The binder covers a patch of β-strands and adjoining loops on an FHA domain-containing protein from Actinomycetes. The strands present hydrophobic side chains and exposed backbone groups, and the loops carry several aspartates. The binder, a 75-residue miniprotein, meets this surface with its fourth helix. All structures and binding effects described here are computed predictions, not experimental measurements.

Target sequence: MTEHDGRQPGRDGESTQSWGDDYRAQLASMLSGTTPEDREAVASLPSGSAILVVRRGPNVGARFLLDQDSTIAGRHPDADIFLDDVTVSRRHAEFARSGTTFELRDLGSLNGTYHNGERVEQAVLHDGAEVQVGKFRLTFYRSRLDLEPRQ

Starting binder sequence: SELEREIRRIEREIAEAIEALPEELQAAAREYVRRGDDAGELYEAISELDSRDRQESFHTLKRIERRKRELRARQ

Predicted complex (target, then binder):
């Protein structure tokens, strides 16, 4: 009797109803910056992990799991996140984890590193933060297990 | 034991990362983890993917390499 398959009942050809308007509004809000695949990836993040999703620039939709204490983004092939574009410095930015918190750090990049539209040397990353590295605009998502309860 | 739990966790993380690679690369990745000394052939194969798959796969392979080193250090 417990629903044993992982399929969402609503996607199996369900007809539209009045409560469906609330569902569609909720879905539209969730999709304003994500795809179903992005939401699934975020929902499955274990504690202490995070994910970056490319929103603009080359390779929109690319996802990068942050599951270590130091993750370097840059144009150098040895970077943990290889962003192959001339607007990205070879070692551009670091995503530094302490416990379950991530900090964005600029590594002396030529074009700067941006957090929510502002150039930073470093900034604490909250869930949904926007990060810009060269032409790449990414959104940062934390594990749902690490979000502070709203009460 | 605690060590055995840790080894199984790392092995599971490696398997999950391999499944995140494009399907055509998964067998080679399993062979690399099992027997390989370096990932050079995987890097070359990844370099021929389209841009999005390439960037994601490089990142995933670097995570696999790290976990493989962690696994060896515990055995």
């Amino acid at each position: 009797m417990t629903e044993h398959d992982g399929r969402q009942p609503g996607r199996d050809g369900e007809s539209t109803q009045s409560w469906g308007d609330d569902y569609r509004a909720q879905l539209a809000s969730m999709l304003s910056g994500t795809t179903p695949e992005d939401r699934e990836a975020v929902a499955s993040l274990p504690s202490g992990s995070a994910i970056l999703v490319v929103r603009r620039g080359p390779n929109v939709g690319a996802r990068f799991l942050l599951d270590q204490d130091s993750t370097i983004a840059g144009r150098h092939p040895d970077a943990d996140i290889f962003l192959d574009d001339v607007t990205v410095s070879r070692r551009h930015a670091e995503f530094a984890r302490s416990g379950t918190t991530f900090e964005l750090r600029d590594l002396g990049s030529l074009n700067g590193t941006y957090h929510n539209g502002e150039r930073v040397e470093q900034a604490v990353l909250h869930d949904g933060a926007e990060v810009q590295v060269g032409k790449f605009r990414l959104t940062f998502y934390r594990s749902r297990l690490d979000l502070e309860p709203r009460q | 034991s605690e060590l055995e739990r840790e080894i199984r966790r790392i092995e599971r993380e490696i398997a999950e990362a391999i499944e995140a690679l494009p399907e055509e690369l998964q067998a080679a990745a399993r062979e690399y983890v099992r027997r390989g000394d370096d990932a050079g052939e995987l890097y070359e194969a990844i370099s021929e993917l389209d841009s999005r798959d390439r960037q994601e796969s490089f990142h995933t392979l670097k995570r696999i390499e790290r976990r493989k080193r962690e696994l060896r250090a515990r055995q």

Each variant is compared with its parent, the best design up to that point. The first combines S51→G and D53→E. Binder S51 hydrogen-bonds to target N59, while D53 has no consistent target contact. The variant ranks higher and becomes the parent. G51 only grazes target N59 and E53 finds no lasting partner, so the contacts do not explain the gain, and neither substitution can be credited alone.

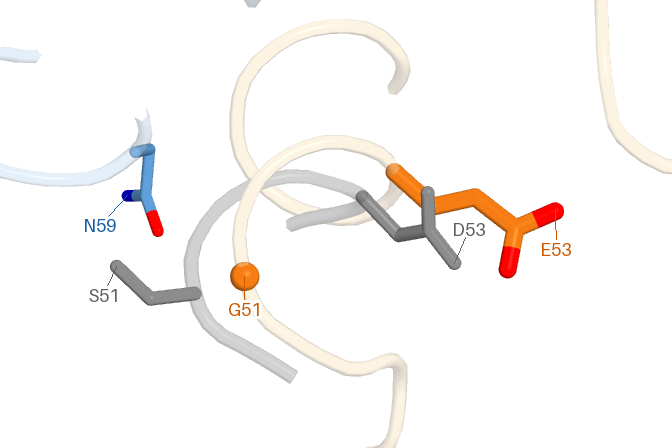
S51→G and D53→E with target N59; close-ups show old side chains in gray, new ones in orange and target residues in blue. Here and below, any dashes link polar atoms that lie close in one sampled model; only those that persist from model to model count as bonds in the text.

H59→Y replaces a histidine that rests against target F64 and I81 and hydrogen-bonds to the backbone of target L65 and D80. It is predicted to impair binding severely, and no reliable bound arrangement emerges. Tyrosine is probably too long to reproduce those bonds.

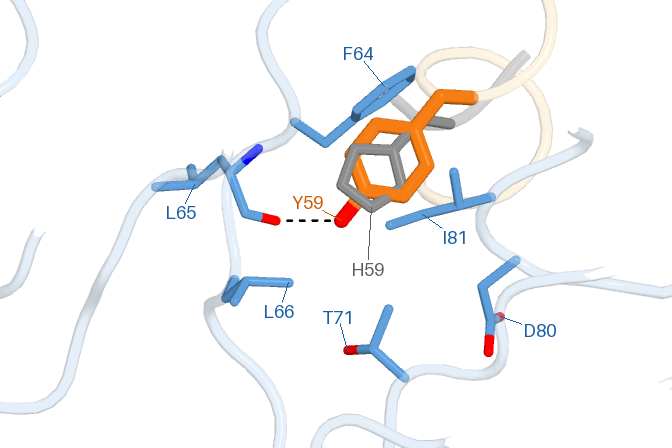
H59→Y among target F64, L65, D80 and I81.

H59→E puts a carboxylate among the same hydrophobic side chains and backbone groups. This variant ranks far lower and cannot be placed on the target with confidence. Burying a negative charge near target D80 is likely to be costly.

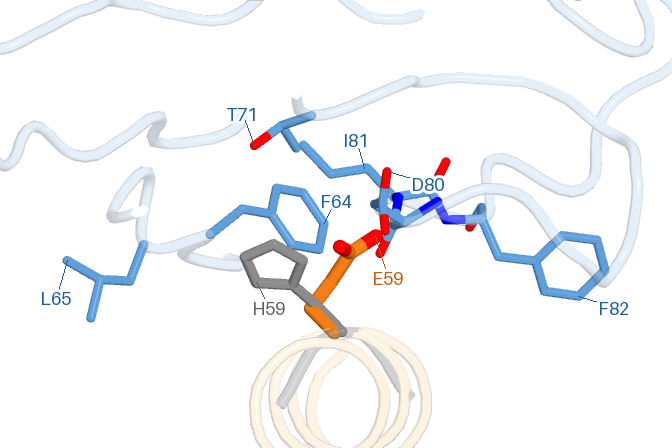
H59→E laid onto the parent's pose, with target F64, L65, D80 and I81.

R52→S and Q55→F are made together. Binder R52 lies against target G61 and A62, while Q55 touches target F64 and hydrogen-bonds to target N59 and the F82 backbone. The calculation strongly disfavors the pair and leaves the binding mode uncertain. Lost arginine packing, crowding by phenylalanine, or both could be responsible.

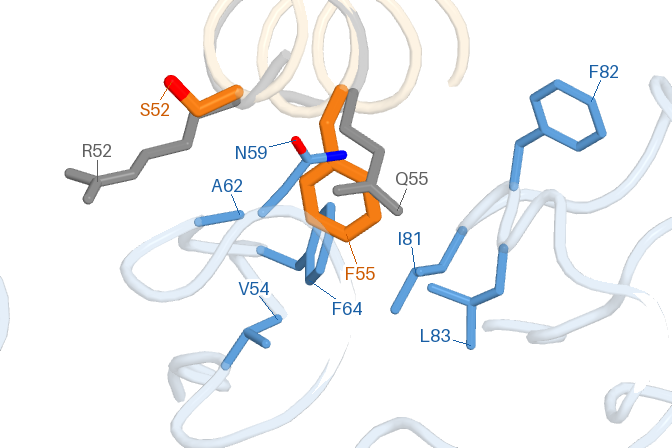
R52→S and Q55→F laid onto the parent's pose, with target N59, A62, F64 and F82.

K62→Y changes a lysine that hydrogen-bonds to the target's P77 backbone, lies along its D78 and D80, and forms a salt bridge with D78. The result is a much poorer predicted binder with no well-defined placement. This acidic loop plausibly suits a flexible cation better than a neutral ring.

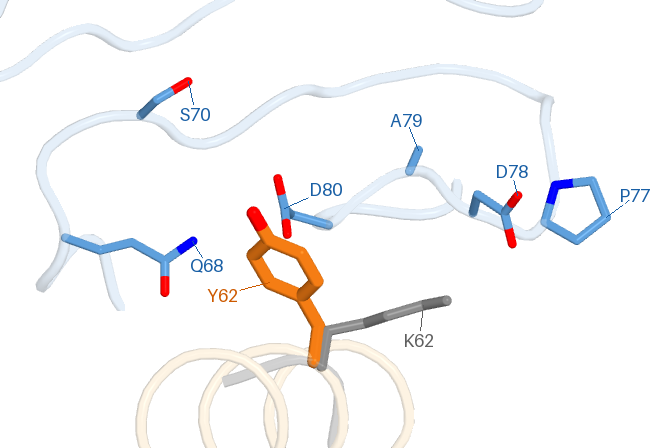
K62→Y laid onto the parent's pose, with target P77, D78 and D80.

F58→H alters a ring that leans on target F82. The variant comes out ahead in the prediction, and H58 is carried forward. The histidine still meets target F82, also touches P77, and hydrogen-bonds to the target backbone at P77 and A79, although binder K62 loses its own bond to P77. A polar ring seems to suit this spot because it can both pack and engage the loop backbone.

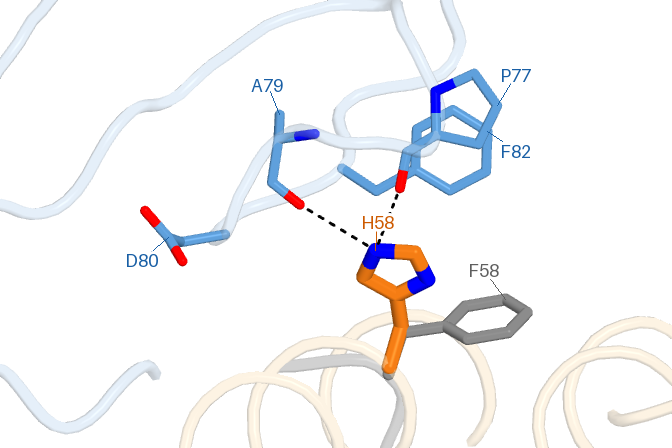
F58→H beside target P77, A79 and F82.

H59→Q exchanges the ring lying against target F64 and I81, and bonded to the L65 and D80 backbone, for an amide. It ranks far below the parent. Glutamine contacts target F64 and L65 and keeps the L65 bond, but loses I81 and the D80 bond, while nearby charged contacts rearrange. Bridging the target's strand and loop may be what histidine does better.

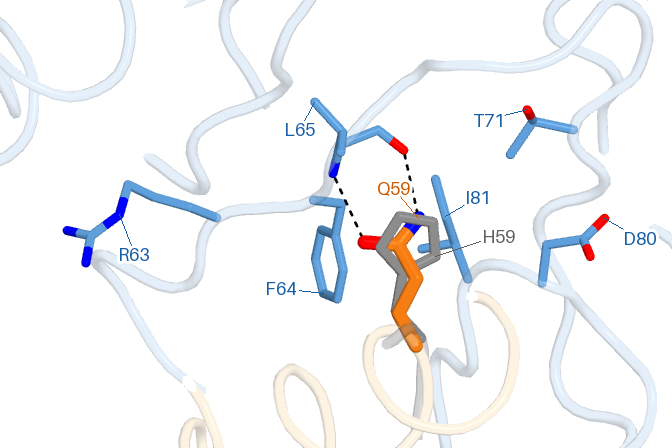
H59→Q with target F64, L65, D80 and I81.

E56→W replaces a glutamate that touches target A62 and hydrogen-bonds to the backbone of target R63. The calculation disfavors it. Tryptophan lies against target R63 without that bond. Binder R52, H58 and H59 lose contacts with target N59, A79 and I81, respectively, and other contacts appear, suggesting that the large ring shifts the helix.

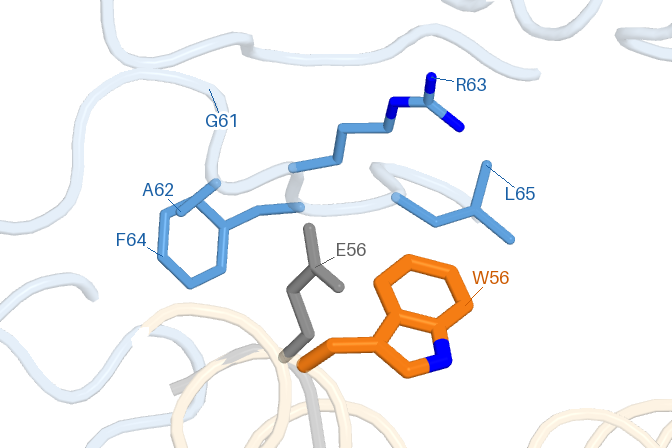
E56→W near target A62, R63 and F64.

E56→I offers target A62 and the R63 backbone a branched hydrocarbon in place of the same glutamate. This variant falls far behind in the prediction. Isoleucine retains the A62 contact but cannot make the hydrogen bond, and binder R52 no longer rests on target G61. Together with the tryptophan result, this suggests that the backbone bond matters more than added hydrophobic surface.

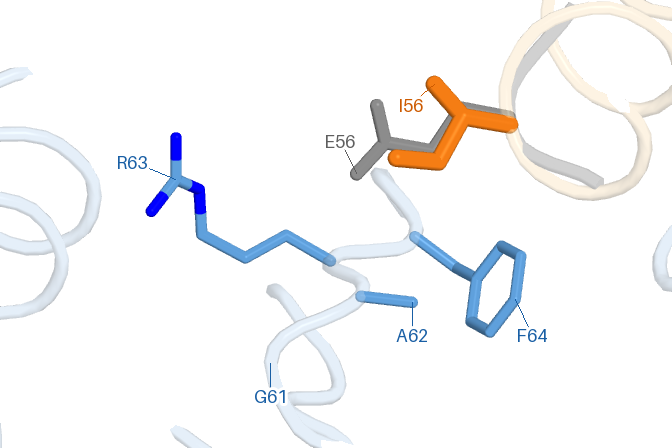
E56→I near target G61, A62 and R63.

R66→F and R67→T change adjacent arginines. Binder R66 touches and hydrogen-bonds to target Q68, and binder R67 holds target D67 through a salt bridge and a backbone hydrogen bond. The pair is predicted to impair binding. F66 still meets target Q68 but without the bond, and T67 makes no persistent contact. The lost polar interactions are a likely cause, though the two effects cannot be separated.

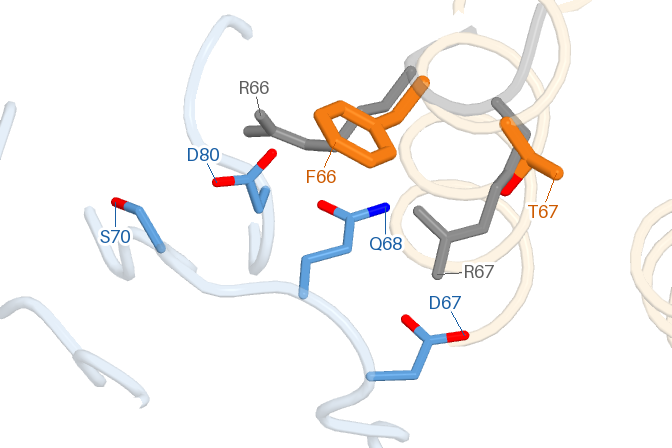
R66→F and R67→T with target D67, Q68 and D80.

H59→N places a short amide where histidine spans the backbone of target L65 and D80. It ranks much lower, and its position on the target is unresolved. Asparagine may lack the reach to connect these groups.

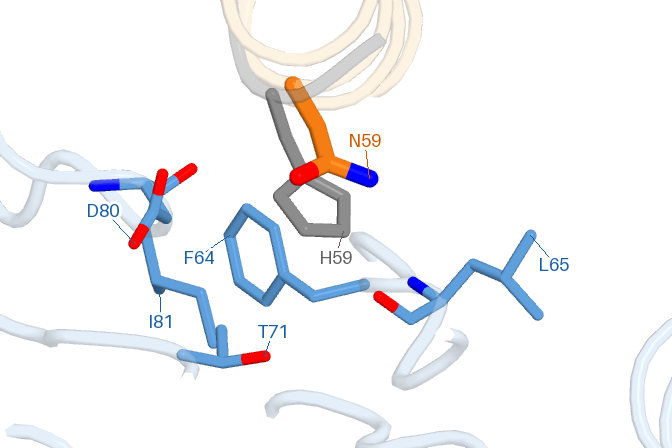
H59→N among target F64, L65, D80 and I81.

Q55→D is paired with H58→W. Binder Q55 engages target N59, F64 and the F82 backbone, while H58 engages target P77, A79 and F82. The variant is a far poorer predicted binder, with no dependable bound structure. A charge beside target F64 or an oversized ring against the loop could each account for this.

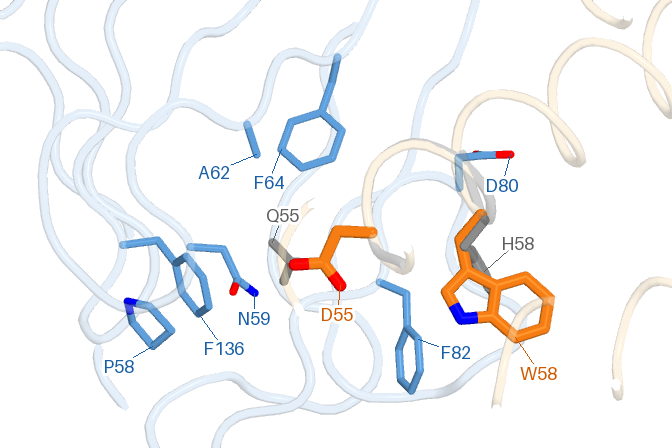
Q55→D and H58→W laid onto the parent's pose, with target N59, F64, D80 and F82.

Q55→A trims the same glutamine, which touches target F64 and bonds to target N59 and the F82 backbone, to a methyl group. The substitution is predicted to improve binding and joins the parent. Alanine keeps only the F64 contact, and binder K62 regains its bond to the target's P77 backbone. Glutamine's hydrogen bonds may not have repaid the cost of burying its amide, or a smaller residue may let the helix settle better.

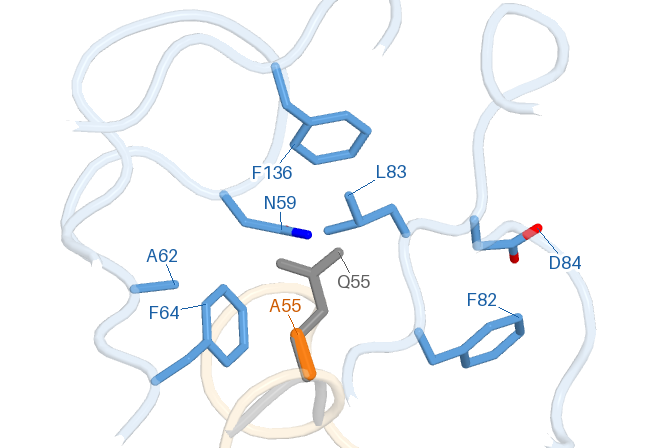
Q55→A beside target N59, F64 and F82.

On this parent, A20→E is combined with H59→Q. Binder A20, in the first helix, has no regular target contact, and H59 still engages target F64, I81, L65 and D80. The combination comes out behind in the prediction. E20 gains no partner, Q59 again lacks the I81 contact and the D80 bond, and binder R63 loses its salt bridge to target D67. These changes point toward position 59 without isolating it.

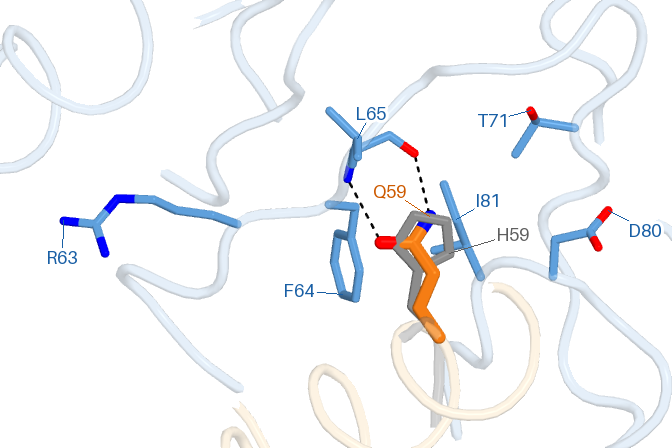
H59→Q in the paired variant, with target F64, L65, D80 and I81.

H59→Q alone replaces the same backbone-bridging histidine with A20 left intact. It ranks below the parent. Glutamine now touches target F64, L65 and I81 and bonds to the L65 backbone, while binder R63 and R67 lose some of their contact with target D67. Since the hydrophobic contacts survive, the missing bond to the target's D80 backbone, common to all the Q59 variants, is a likely cause.

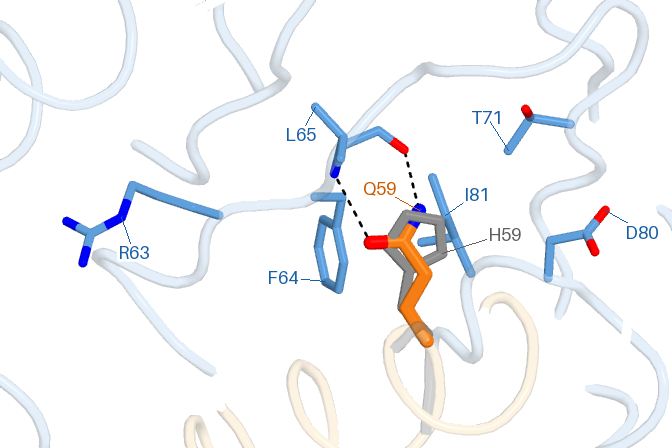
H59→Q alone, with target F64, L65, D80 and I81.

R63→Y replaces a binder arginine that lies across target L65 and D67 and forms a salt bridge with the latter. The variant is a poorer predicted binder. Tyrosine covers the same residues without the charge pairing, and binder H59, K62 and R67 also lose contacts. Binder R66 pairs with target D67 instead and binder R54 meets target D84, apparently without making up the loss.

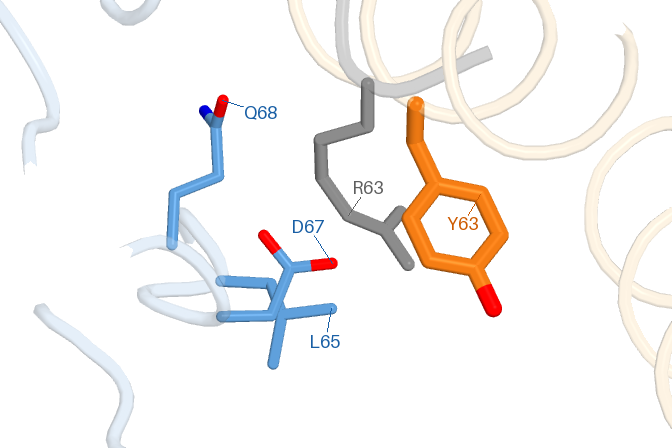
Binder R63→Y with target L65, D67 and Q68.

The best design is the Q55→A variant, which also carries S51→G, D53→E and F58→H. It ranks far higher than the starting design, and its interface is predicted with confidence.

Final binder sequence: SELEREIRRIEREIAEAIEALPEELQAAAREYVRRGDDAGELYEAISELDGRERAESHHTLKRIERRKRELRARQ

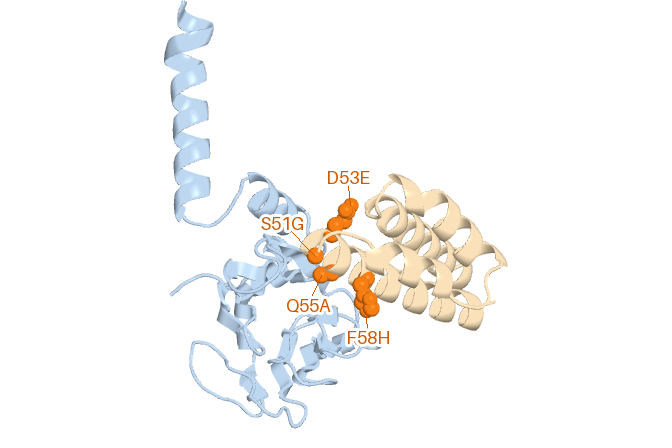
The final complex, with the target in pale blue, the binder in pale orange and side chains that differ from the start as orange spheres.

The predictions favor a helix that hydrogen-bonds to the target's exposed backbone while covering its F64, I81 and F82. Histidine at binder position 59 is the clearest preference: it links target L65 and D80, and tyrosine, glutamate, asparagine and glutamine all rank lower. Binder position 58 favors histidine over phenylalanine, probably for its bonds to the target's P77 loop. Position 56 favors glutamate, which reaches the target's R63 backbone, over tryptophan or isoleucine. At position 55, a small alanine against target F64 is preferred even to a hydrogen-bonding glutamine.

Around this center, the calculation favors long, positively charged side chains facing the acidic loops, with binder K62 near target D78 and D80 and binder R63 at target D67. Support for keeping binder R52, R66 and R67, and for G51 with E53, comes only from paired substitutions. The main changes to avoid, by these predictions, are replacing binder H59 and trading polar interface residues for bulky aromatic or hydrophobic ones.